# Designing a minibinder against an actinomycete NUDIX hydrolase

The starting design is a 71-residue minibinder whose three helices all contact the target, a NUDIX hydrolase from Actinomycetes.

Target sequence, possibly one domain of the protein: MPAAEVAQPSPPIEAAPSIHTGLVETGPAQLEPGQLEPDQLEPDHPGGWAWDGLPGIPASAGALVWDAEGRFLILAPTYKSGWTIPGGVMEVDETPWEAAQREVAEETGITVTRGRLVAVDTRPAKRAKALGLRFLFDCGVVSAESVKGVAVQAEEVREYRFASPAEALELLRPAVSRRVAAALKSQHCIYLQDGNPVAGVMA

Starting binder: PPPLSPKRRRMRARIRRQLRARGVADADSPNYEEIVDRLAQIQRNDIDGDSSPKEADAESDEAVELLRLLL

Co-folded model of the target and the binder:
């Protein structure tokens, strides 16, 4: 199997009954399953859910996208030196998996439909930067057609390659490299702090 | 010039909303385009780029300076 057929409890039935036939209203019943009303998707001020009295933590999601030769996709961004993997910040009301899928498609043209969560990492807080979460998904091997069809978003990505793990770990920016290396060594999802395994927290 | 990527458009919009919330009434003005772009780039580096501590400090200092120009 793609083990993905059971990645979630199958009956998260949101897909089927999402549009209420009742039309009780002009309100939420008019939205697609799992979607929020438009004003909730685009907050009008910088205090969206982050200013609703609960702390907010920025989060992003990244993806390992493999070819059939055991290499995975790395990108050289236009806006920063070094290499990274496909990924980016979770948008309002987006789950980590949705962000990973969207970013892979936007940055590379590849559609991924399956993934295994292989690491959750933290990035330490800094003077003007809150502590952040990073989700890493292993999306498995994509088709040869997908590999040949890579079309990077040139404004975002200067260069790409499918690199062996050894080459990738040398090219990736240090924090990304540590995160990926730890995930590749573990048989299960691993918890990390700044790309390092934590004593007492088992995979 | 080529059209902006969807990600860059979203990041610019986020910055402009933040500026409006801070009292920059003309945050949508083309006069601020370069500052908005640079603030958006700094925010992206924080989240997507996994900045090193040195990079993050320099980016933070630059962001403060850019905001001073607007506020």
């Amino acid at each position: 199997m793609p083990a993905a057929e059971v990645a979630q409890p199958s009956p998260p039935i949101e897909a089927a009954p999402s549009i209420h036939t009742g039309l009780v209203e002009t309100g939420p019943a008019q939205l697609e399953p799992g979607q929020l009303e438009p004003d909730q998707l685009e907050p009008d001020h910088p205090g969206g859910w982050a200013w609703d009295g609960l702390p907010g933590i920025p989060a992003s999601a990244g993806a390992l996208v493999w070819d059939a030769e055991g290499r995975f996709l790395i990108l050289a961004p236009t806006y920063k030196s070094g290499w990274t993997i496909p990924g980016g910040v979770m948008e309002v009301d987006e789950t980590p998996w949705e962000a990973a899928q969207r970013e892979v498609a936007e940055e590379t043209g590849i559609t991924v439909t399956r993934g295994r969560l292989v690491a959750v990492d933290t990035r330490p807080a800094k003077r003007a930067k809150a502590l952040g979460l990073r989700f890493l998904f292993d999306c498995g091997v994509v088709s040869a057609e997908s590999v040949k069809g890579v079309a990077v978003q040139a404004e975002e990505v200067r260069e790409y390659r499918f690199a062996s793990p050894a080459e990738a770990l040398e090219l990736l920016r240090p924090a990304v490299s540590r995160r990926v290396a730890a995930a590749l060594k573990s048989q299960h999802c691993i918890y990390l702090q700044d790309g390092n395994p934590v004593a007492g927290v088992m995979a | 010039p080529p059209p902006l990527s969807p990600k860059r458009r979203r990041m610019r919009a986020r910055i402009r909303r933040q500026l409006r919330a801070r009292g920059v009434a003309d945050a949508d003005s083309p006069n601020y385009e370069e500052i908005v772009d640079r603030l958006a780039q700094i925010q992206r580096n924080d989240i997507d780029g996994d900045s090193s501590p040195k990079e993050a400090d320099a980016e933070s200092d630059e962001a403060v300076e850019l905001l001073r120009l607007l506020l």

The binder's first helix offers Lys7, Arg8, Arg10 and Arg14 to a group of target glutamates. The second helix runs past target Tyr79 and Val89 into a loop, where binder Asp50 pairs with target Arg123, Arg134 and Arg179. The acidic third helix faces target Lys80, Arg127 and Arg173.

All structures here, and all judgments of whether a mutation strengthens, weakens or maintains binding, come from computation rather than measurement. Each variant is made from the parent, the best design so far, and compared with it.

## Helices 2 and 3, from target Lys80 to Arg127

Binder Glu55 forms salt bridges with target Lys80 and Arg173. What does Glu55→Tyr do?

Prediction: Binding is expected to be weaker, and the parent stays. The variant cannot be placed reliably on the target, so its contacts are unknown. Removing a negative charge from between two positive side chains is a plausible cause.

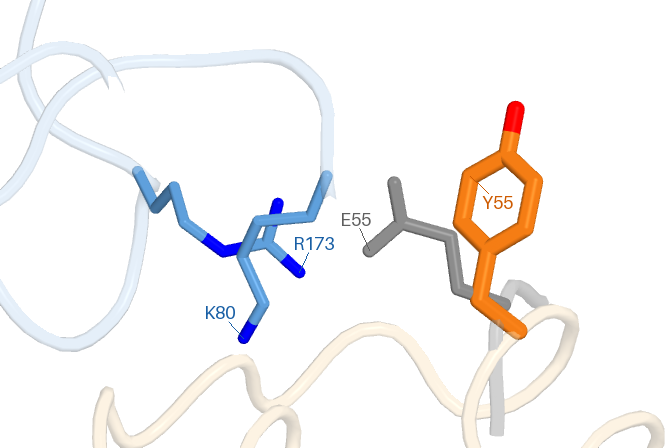
Glu55→Tyr, with the old side chain in gray, the new one in orange, and target Lys80 and Arg173 in blue. The close-ups each come from a single predicted structure, whose polar contacts are dashed; some don't hold up in repeat predictions, and the text doesn't count them.

Binder Gly49 makes only a backbone hydrogen bond to target Arg173. What follows from Gly49→Tyr?

Prediction: Modelled binding is stronger, and this variant becomes the parent. Tyr49 keeps the backbone bond, lies against target Pro77, Tyr79, Lys80 and Thr84, and hydrogen-bonds to Tyr79. The ring probably fills space that glycine leaves empty, outweighing a backbone bond lost between binder Ile47 and target Arg134 as the binder shifts.

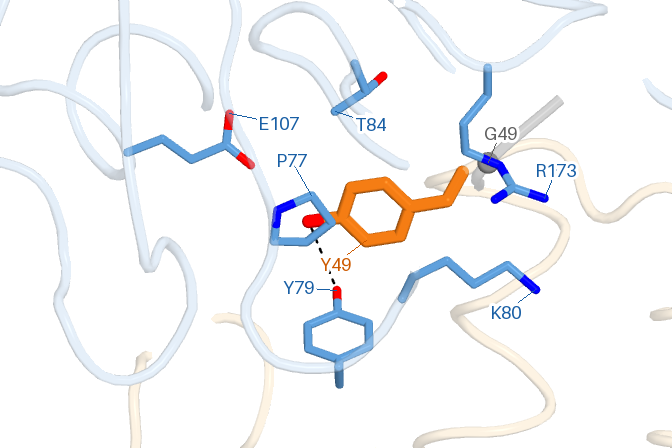
Gly49→Tyr among target Pro77, Tyr79, Lys80, Thr84 and Arg173.

How does Asn45→Ser fare, where the binder's asparagine rests against target Lys80?

Prediction: It gives stronger predicted binding and is carried forward. Ser45 hydrogen-bonds to Lys80, suggesting that a small hydroxyl side chain suits the lysine's amino group. The binder also moves, bringing its Asp57 against target Arg127 and losing the hydrogen bond from its Tyr49 to target Tyr79, so the benefit may not be wholly local.

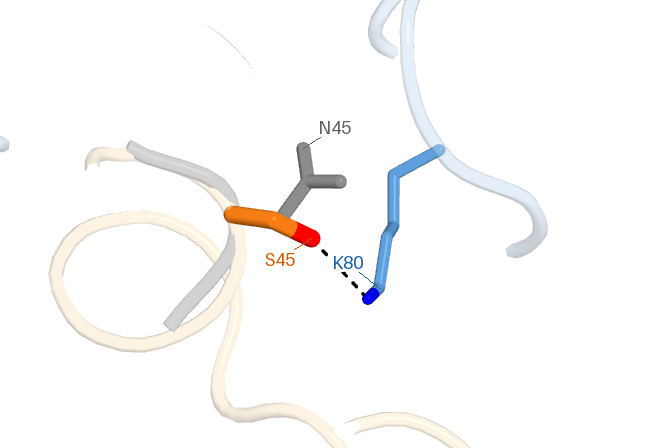
Asn45→Ser beside target Lys80, with the old binder laid onto the new pose.

Binder Asp48 hydrogen-bonds to the backbone of target Val89. What happens with Asp48→Ser?

Prediction: Computed binding weakens, so Asp48 stays. Serine only grazes target Thr84, Gly88 and Val89, and is probably too short to make the same bond. Binder Ile47 regains its backbone bond to target Arg134, apparently without making up the loss.

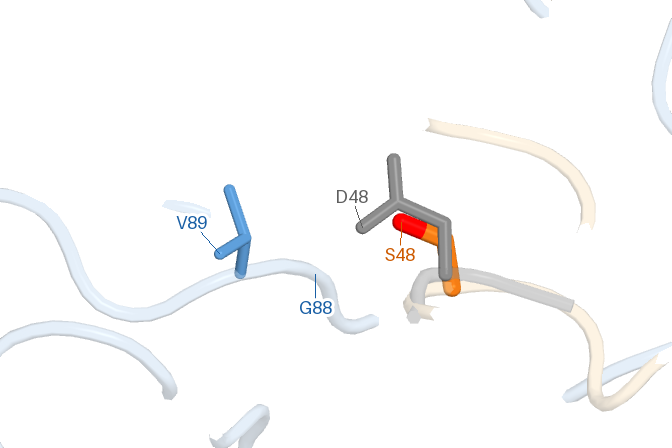
Asp48→Ser next to target Gly88 and Val89.

What is the effect of Asp61→Tyr, at a binder aspartate that forms a salt bridge with target Arg127?

Prediction: The variant is predicted to bind more weakly and is dropped. Tyr61 finds no lasting partner. In the shifted pose, binder Ser60 gains a hydrogen bond to the Arg127 backbone, but binder Ile42 and Asp57 lose backbone bonds to target Lys129 and Arg127. The charge pair likely helps hold helix 3 against this basic loop.

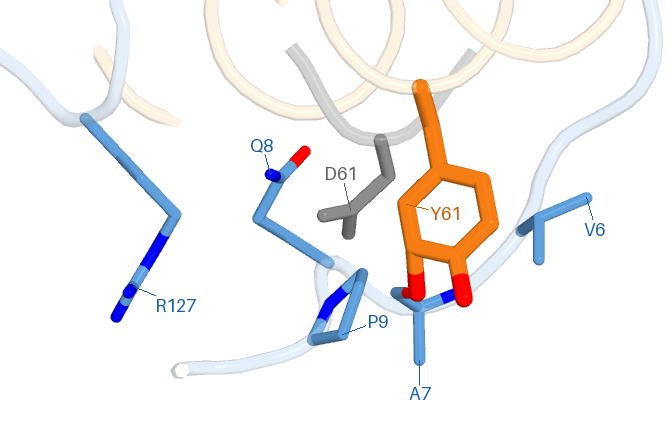
Asp61→Tyr with target Arg127 and the stretch from Val6 to Pro9.

In the binder, Arg22 has no stable target contact, Gln41 leans on target Tyr79, and Ser45 hydrogen-bonds to target Lys80. What comes of Arg22→Gly + Gln41→Trp + Ser45→Leu?

Prediction: Together they weaken predicted binding, and none is kept. Gly22 has no steady partner either, Trp41 touches target Tyr79 and Glu156, and Leu45 touches Tyr79 and Lys80 without the hydrogen bond. Binder Arg44 no longer rests against Tyr79. Crowding, the lost bond or a helix loosened by glycine could each contribute, and this variant cannot separate them.

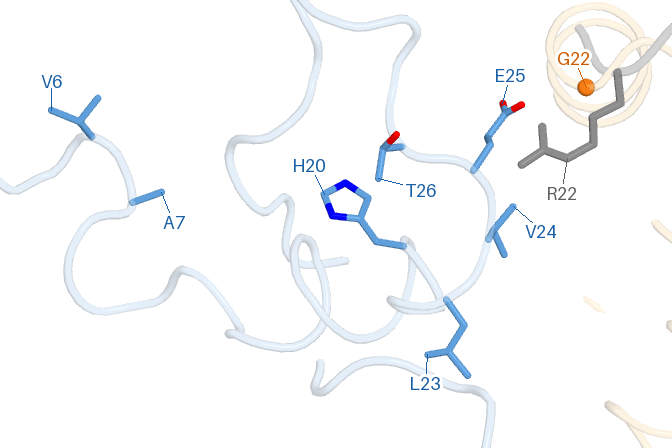
Arg22→Gly with target Val6, Ala7, His20 and Leu23 to Thr26.

## The target's Lys129 loop and the surface from Tyr79 to Val89

Binder Leu4 lightly brushes target Glu155, as binder Ser52 does target Lys126 and Arg173, and binder Ser60 does target Ala128 and Lys129. What does Leu4→Met + Ser52→Thr + Ser60→Asp do?

Prediction: Computed binding is stronger, and all three mutations enter the parent. Met4 and Thr52 remain marginal contacts. Asp60 settles against Ala128, hydrogen-bonds to its backbone and forms a salt bridge with Lys129. Another acid on this basic loop is an appealing explanation, but no variant isolates it, and binder Ser5 also gains contacts with target Gln153 and Glu155.

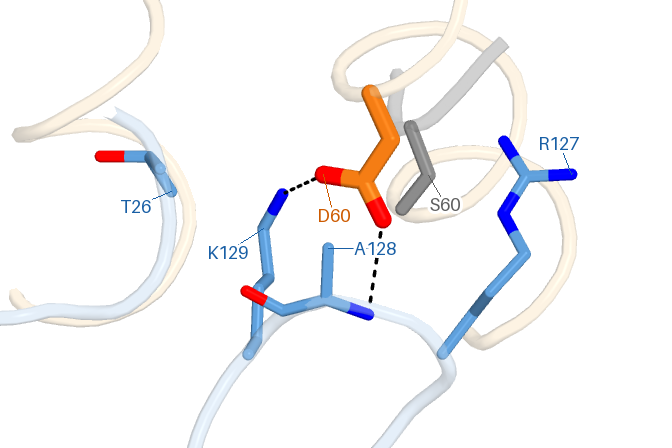
Ser60→Asp near target Arg127, Ala128 and Lys129.

Binder Arg44 lies against target Tyr79 and forms a salt bridge with target Glu156. How does Arg44→Ile compare?

Prediction: Modelled binding strengthens, and Ile44 is kept. It preserves the Tyr79 contact with a compact nonpolar side chain. As the binder resettles, its Arg8 takes over the pairing with Glu156 and its Pro3 and Pro6 reach target Gln153, though its Ser45 loses the hydrogen bond to target Lys80. The handover may explain why Arg44's salt bridge is dispensable.

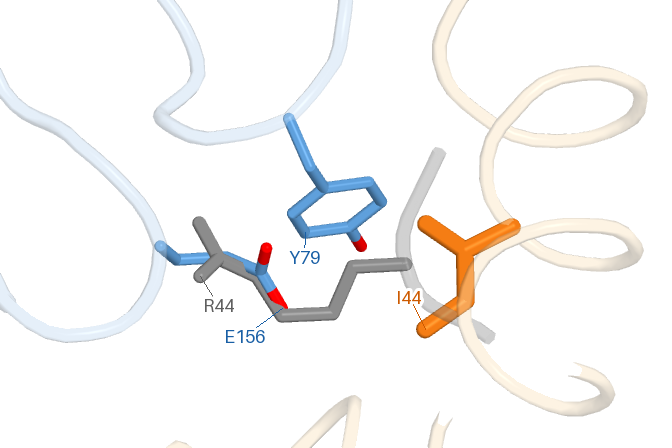
Arg44→Ile with target Tyr79 and Glu156.

In this parent, binder Asp48 touches target Gly88 and bonds to the Val89 backbone, while sitting near the like charge of target Glu103. What does Asp48→Ser do in this setting?

Prediction: Binding is predicted to be much weaker, and the parent is unchanged. Ser48 loses those contacts and meets target Pro12 instead. The contacts that binder Pro3, Pro6 and Arg8 have just gained also disappear. The bond to Val89 seems to be worth more than any relief from charge repulsion.

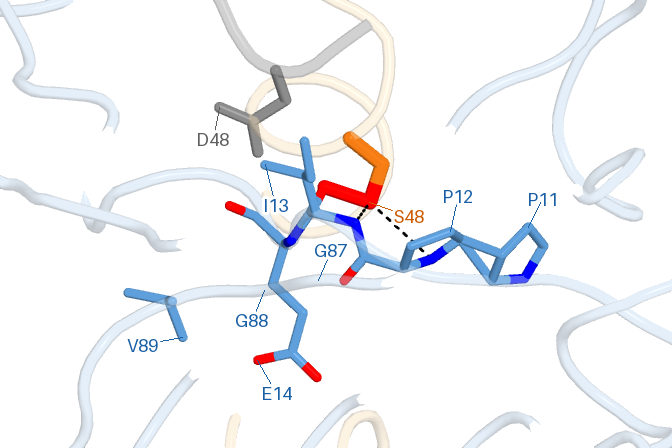
Asp48→Ser with target Pro11 to Glu14 and Gly87 to Val89.

## The binder's N-terminal loop and acidic third helix

Binder Ser5 sits against target Glu155 and Glu156, hydrogen-bonding to the first through its backbone and to the second through its side chain. What about Ser5→Thr?

Prediction: Weaker binding is expected, so serine remains. Thr5 touches target Gln153, Glu155 and Glu156 but makes neither hydrogen bond, and binder Pro3 and Pro6 let go of Gln153. The extra methyl group may disturb a close fit at the start of helix 1.

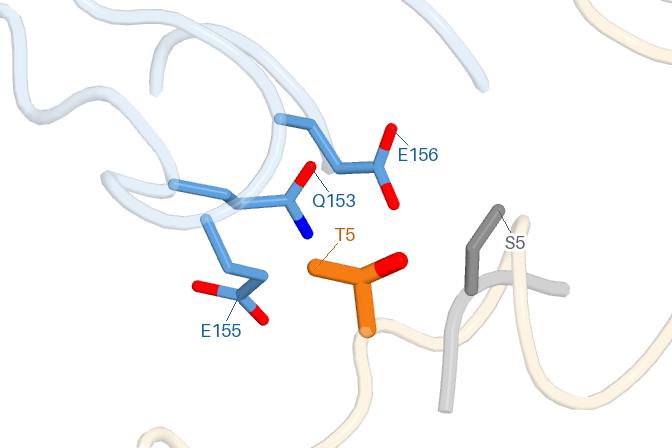
Ser5→Thr beside target Gln153, Glu155 and Glu156.

Binder Glu55 still bridges target Lys80 and Arg173. What results from Glu55→Gly?

Prediction: Modelled binding becomes far weaker, and the mutation is discarded. Gly55 holds no steady contact, and the shift in pose reaches binder Pro3 and Pro6, which leave target Gln153. Losing both salt bridges is a likely cost, and glycine may also destabilize helix 3.

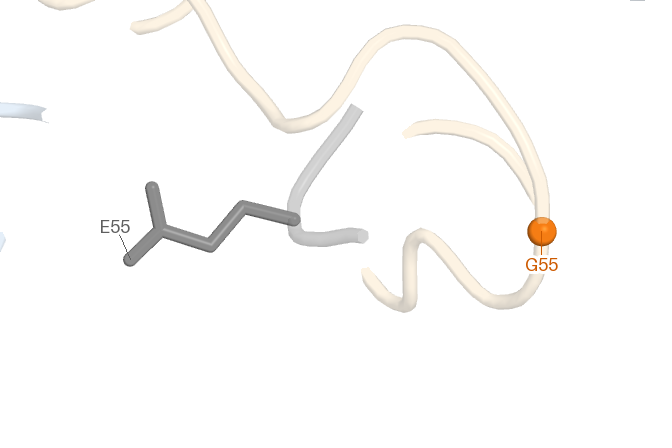
Glu55→Gly, with the old binder laid onto the new pose and no target residue near enough to draw.

And Glu55→Asp, starting from the same salt bridges to target Lys80 and Arg173?

Prediction: Here too computed binding is far weaker, and Glu55 stays. Asp55 keeps both salt bridges, so its own contacts do not explain the result. The shorter side chain may pull the binder out of position: its Ser5 and Lys7 no longer nestle against target Glu155 and Glu156, respectively.

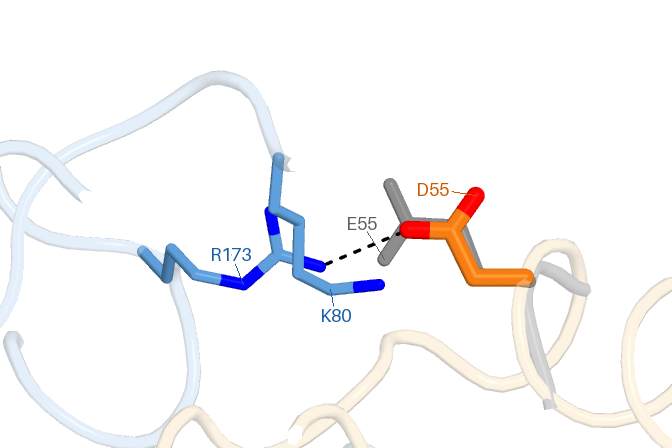
Glu55→Asp with target Lys80 and Arg173, the old binder laid onto the new pose.

Binder Pro2 and Arg12 have no consistent target partners, while binder Glu59 forms a salt bridge with target Lys80. How does Pro2→Ser + Arg12→Lys + Glu59→Asp fare?

Prediction: The set gives much weaker predicted binding and is dropped. Ser2 and Lys12 remain without partners, and Asp59 only skims Lys80. Shortening the acid probably breaks the salt bridge, although the other two mutations may share responsibility for the outcome.

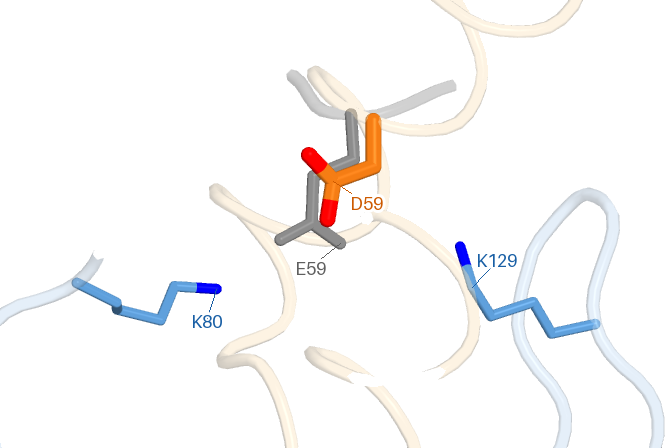
Glu59→Asp with target Lys80 and Lys129.

## The target's Glu155 loop and Tyr79 patch

Binder Arg8 contacts target Tyr79 and forms salt bridges with target Glu155 and Glu156. What does Arg8→Gln change?

Prediction: Expected binding is weaker, so arginine is retained. Gln8 makes only a glancing contact with Glu156, and binder Pro3 and Ser5 lose their backbone bonds to the same target loop. This acidic site appears to need arginine's charge, its reach or both.

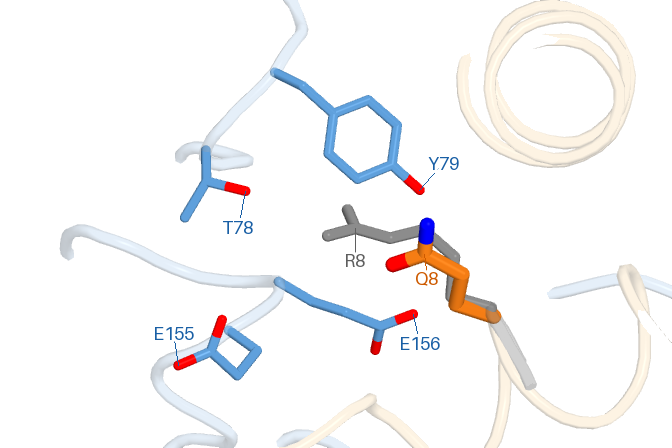
Arg8→Gln near target Thr78, Tyr79, Glu155 and Glu156.

What happens with Pro2→Val, at a binder position with no regular target contact?

Prediction: Modelled binding is about the same, and the parent keeps proline. Val2 rests against target Ala154 and Glu155, but a contact so near the end of the chain may be too mobile to add much.

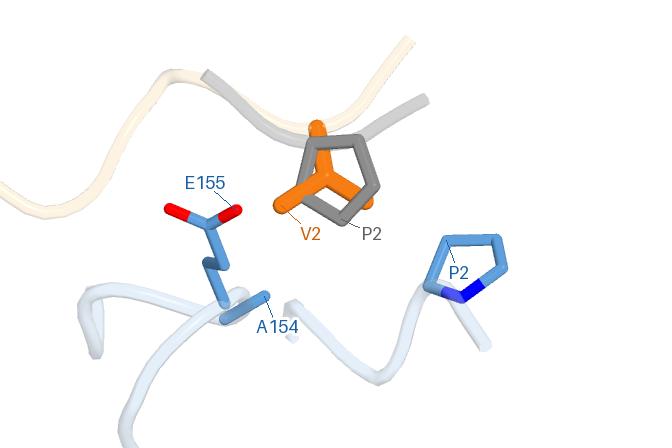
Pro2→Val with target Pro2, Ala154 and Glu155, the old binder laid onto the new pose.

Binder Ser5 hydrogen-bonds to target Glu155 and Glu156. Binder Ile47 touches target Pro58 and Val89, with a backbone bond to target Ser60, and binder Tyr49 covers target Pro77, Tyr79, Lys80 and Thr84. What is the effect of Ser5→Thr + Ile47→Phe + Tyr49→Ala?

Prediction: The combination weakens computed binding and is not adopted. Thr5 keeps only the Glu156 hydrogen bond. Phe47 spreads over target Pro58, Ala59, Ser60, Val89 and Arg134 but lacks the backbone bond. Ala49 retains just the Lys80 contact and the backbone bond to target Arg173. Ser5→Thr is unfavorable alone, and losing the tyrosine ring plausibly hurts too, so the effect of Phe47 itself is unknown.

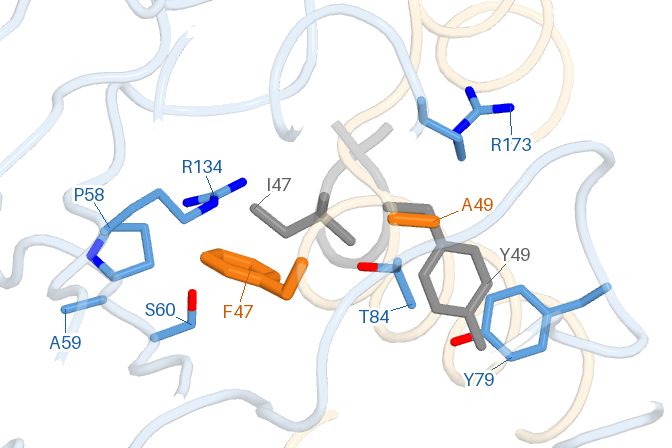
Tyr49→Ala and Ile47→Phe with target Pro58, Ala59, Ser60, Tyr79, Thr84, Arg134 and Arg173.

## The whole interface

The best design carries Leu4→Met + Arg44→Ile + Asn45→Ser + Gly49→Tyr + Ser52→Thr + Ser60→Asp. Its predicted binding is far stronger than that of the starting design, and its interface is modelled with confidence.

Final binder: PPPMSPKRRRMRARIRRQLRARGVADADSPNYEEIVDRLAQIQISDIDYDSTPKEADAEDDEAVELLRLLL

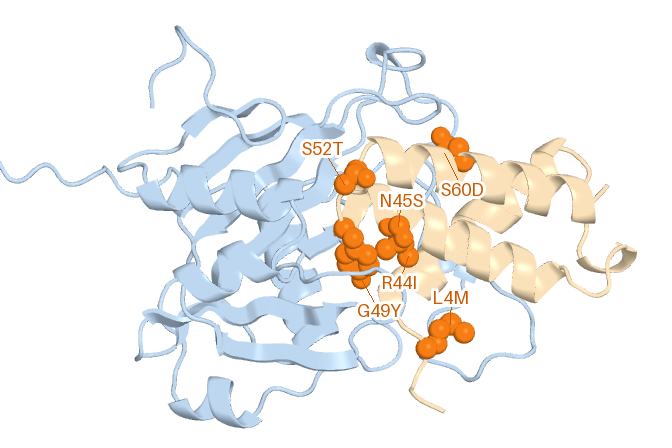
The final complex, with the target in pale blue, the binder in pale orange and the side chains that differ from the start as orange spheres.

The predictions favor a binder that matches the target's two charged regions. Toward the target's glutamates, that means positive side chains at binder positions 7, 8, 10 and 14, of which only Arg8 is tested, and a small hydrogen-bonding serine at 5. Toward its lysines and arginines, it means acids: aspartate at 61, glutamate specifically at 55 and, on the evidence of combined mutations, Glu59 and Asp60. Binder Asp50 looks central but is never varied.

Between these regions, the predictions favor tyrosine at binder position 49 and isoleucine at 44 against target Tyr79, serine at 45 beside target Lys80, and aspartate at 48 to reach the target's Val89 backbone. They argue against neutralizing binder Arg8, Asp48, Glu55 or Asp61, and against assuming that a conservative swap is harmless, since Ser5→Thr weakens predicted binding and Glu55→Asp weakens it greatly.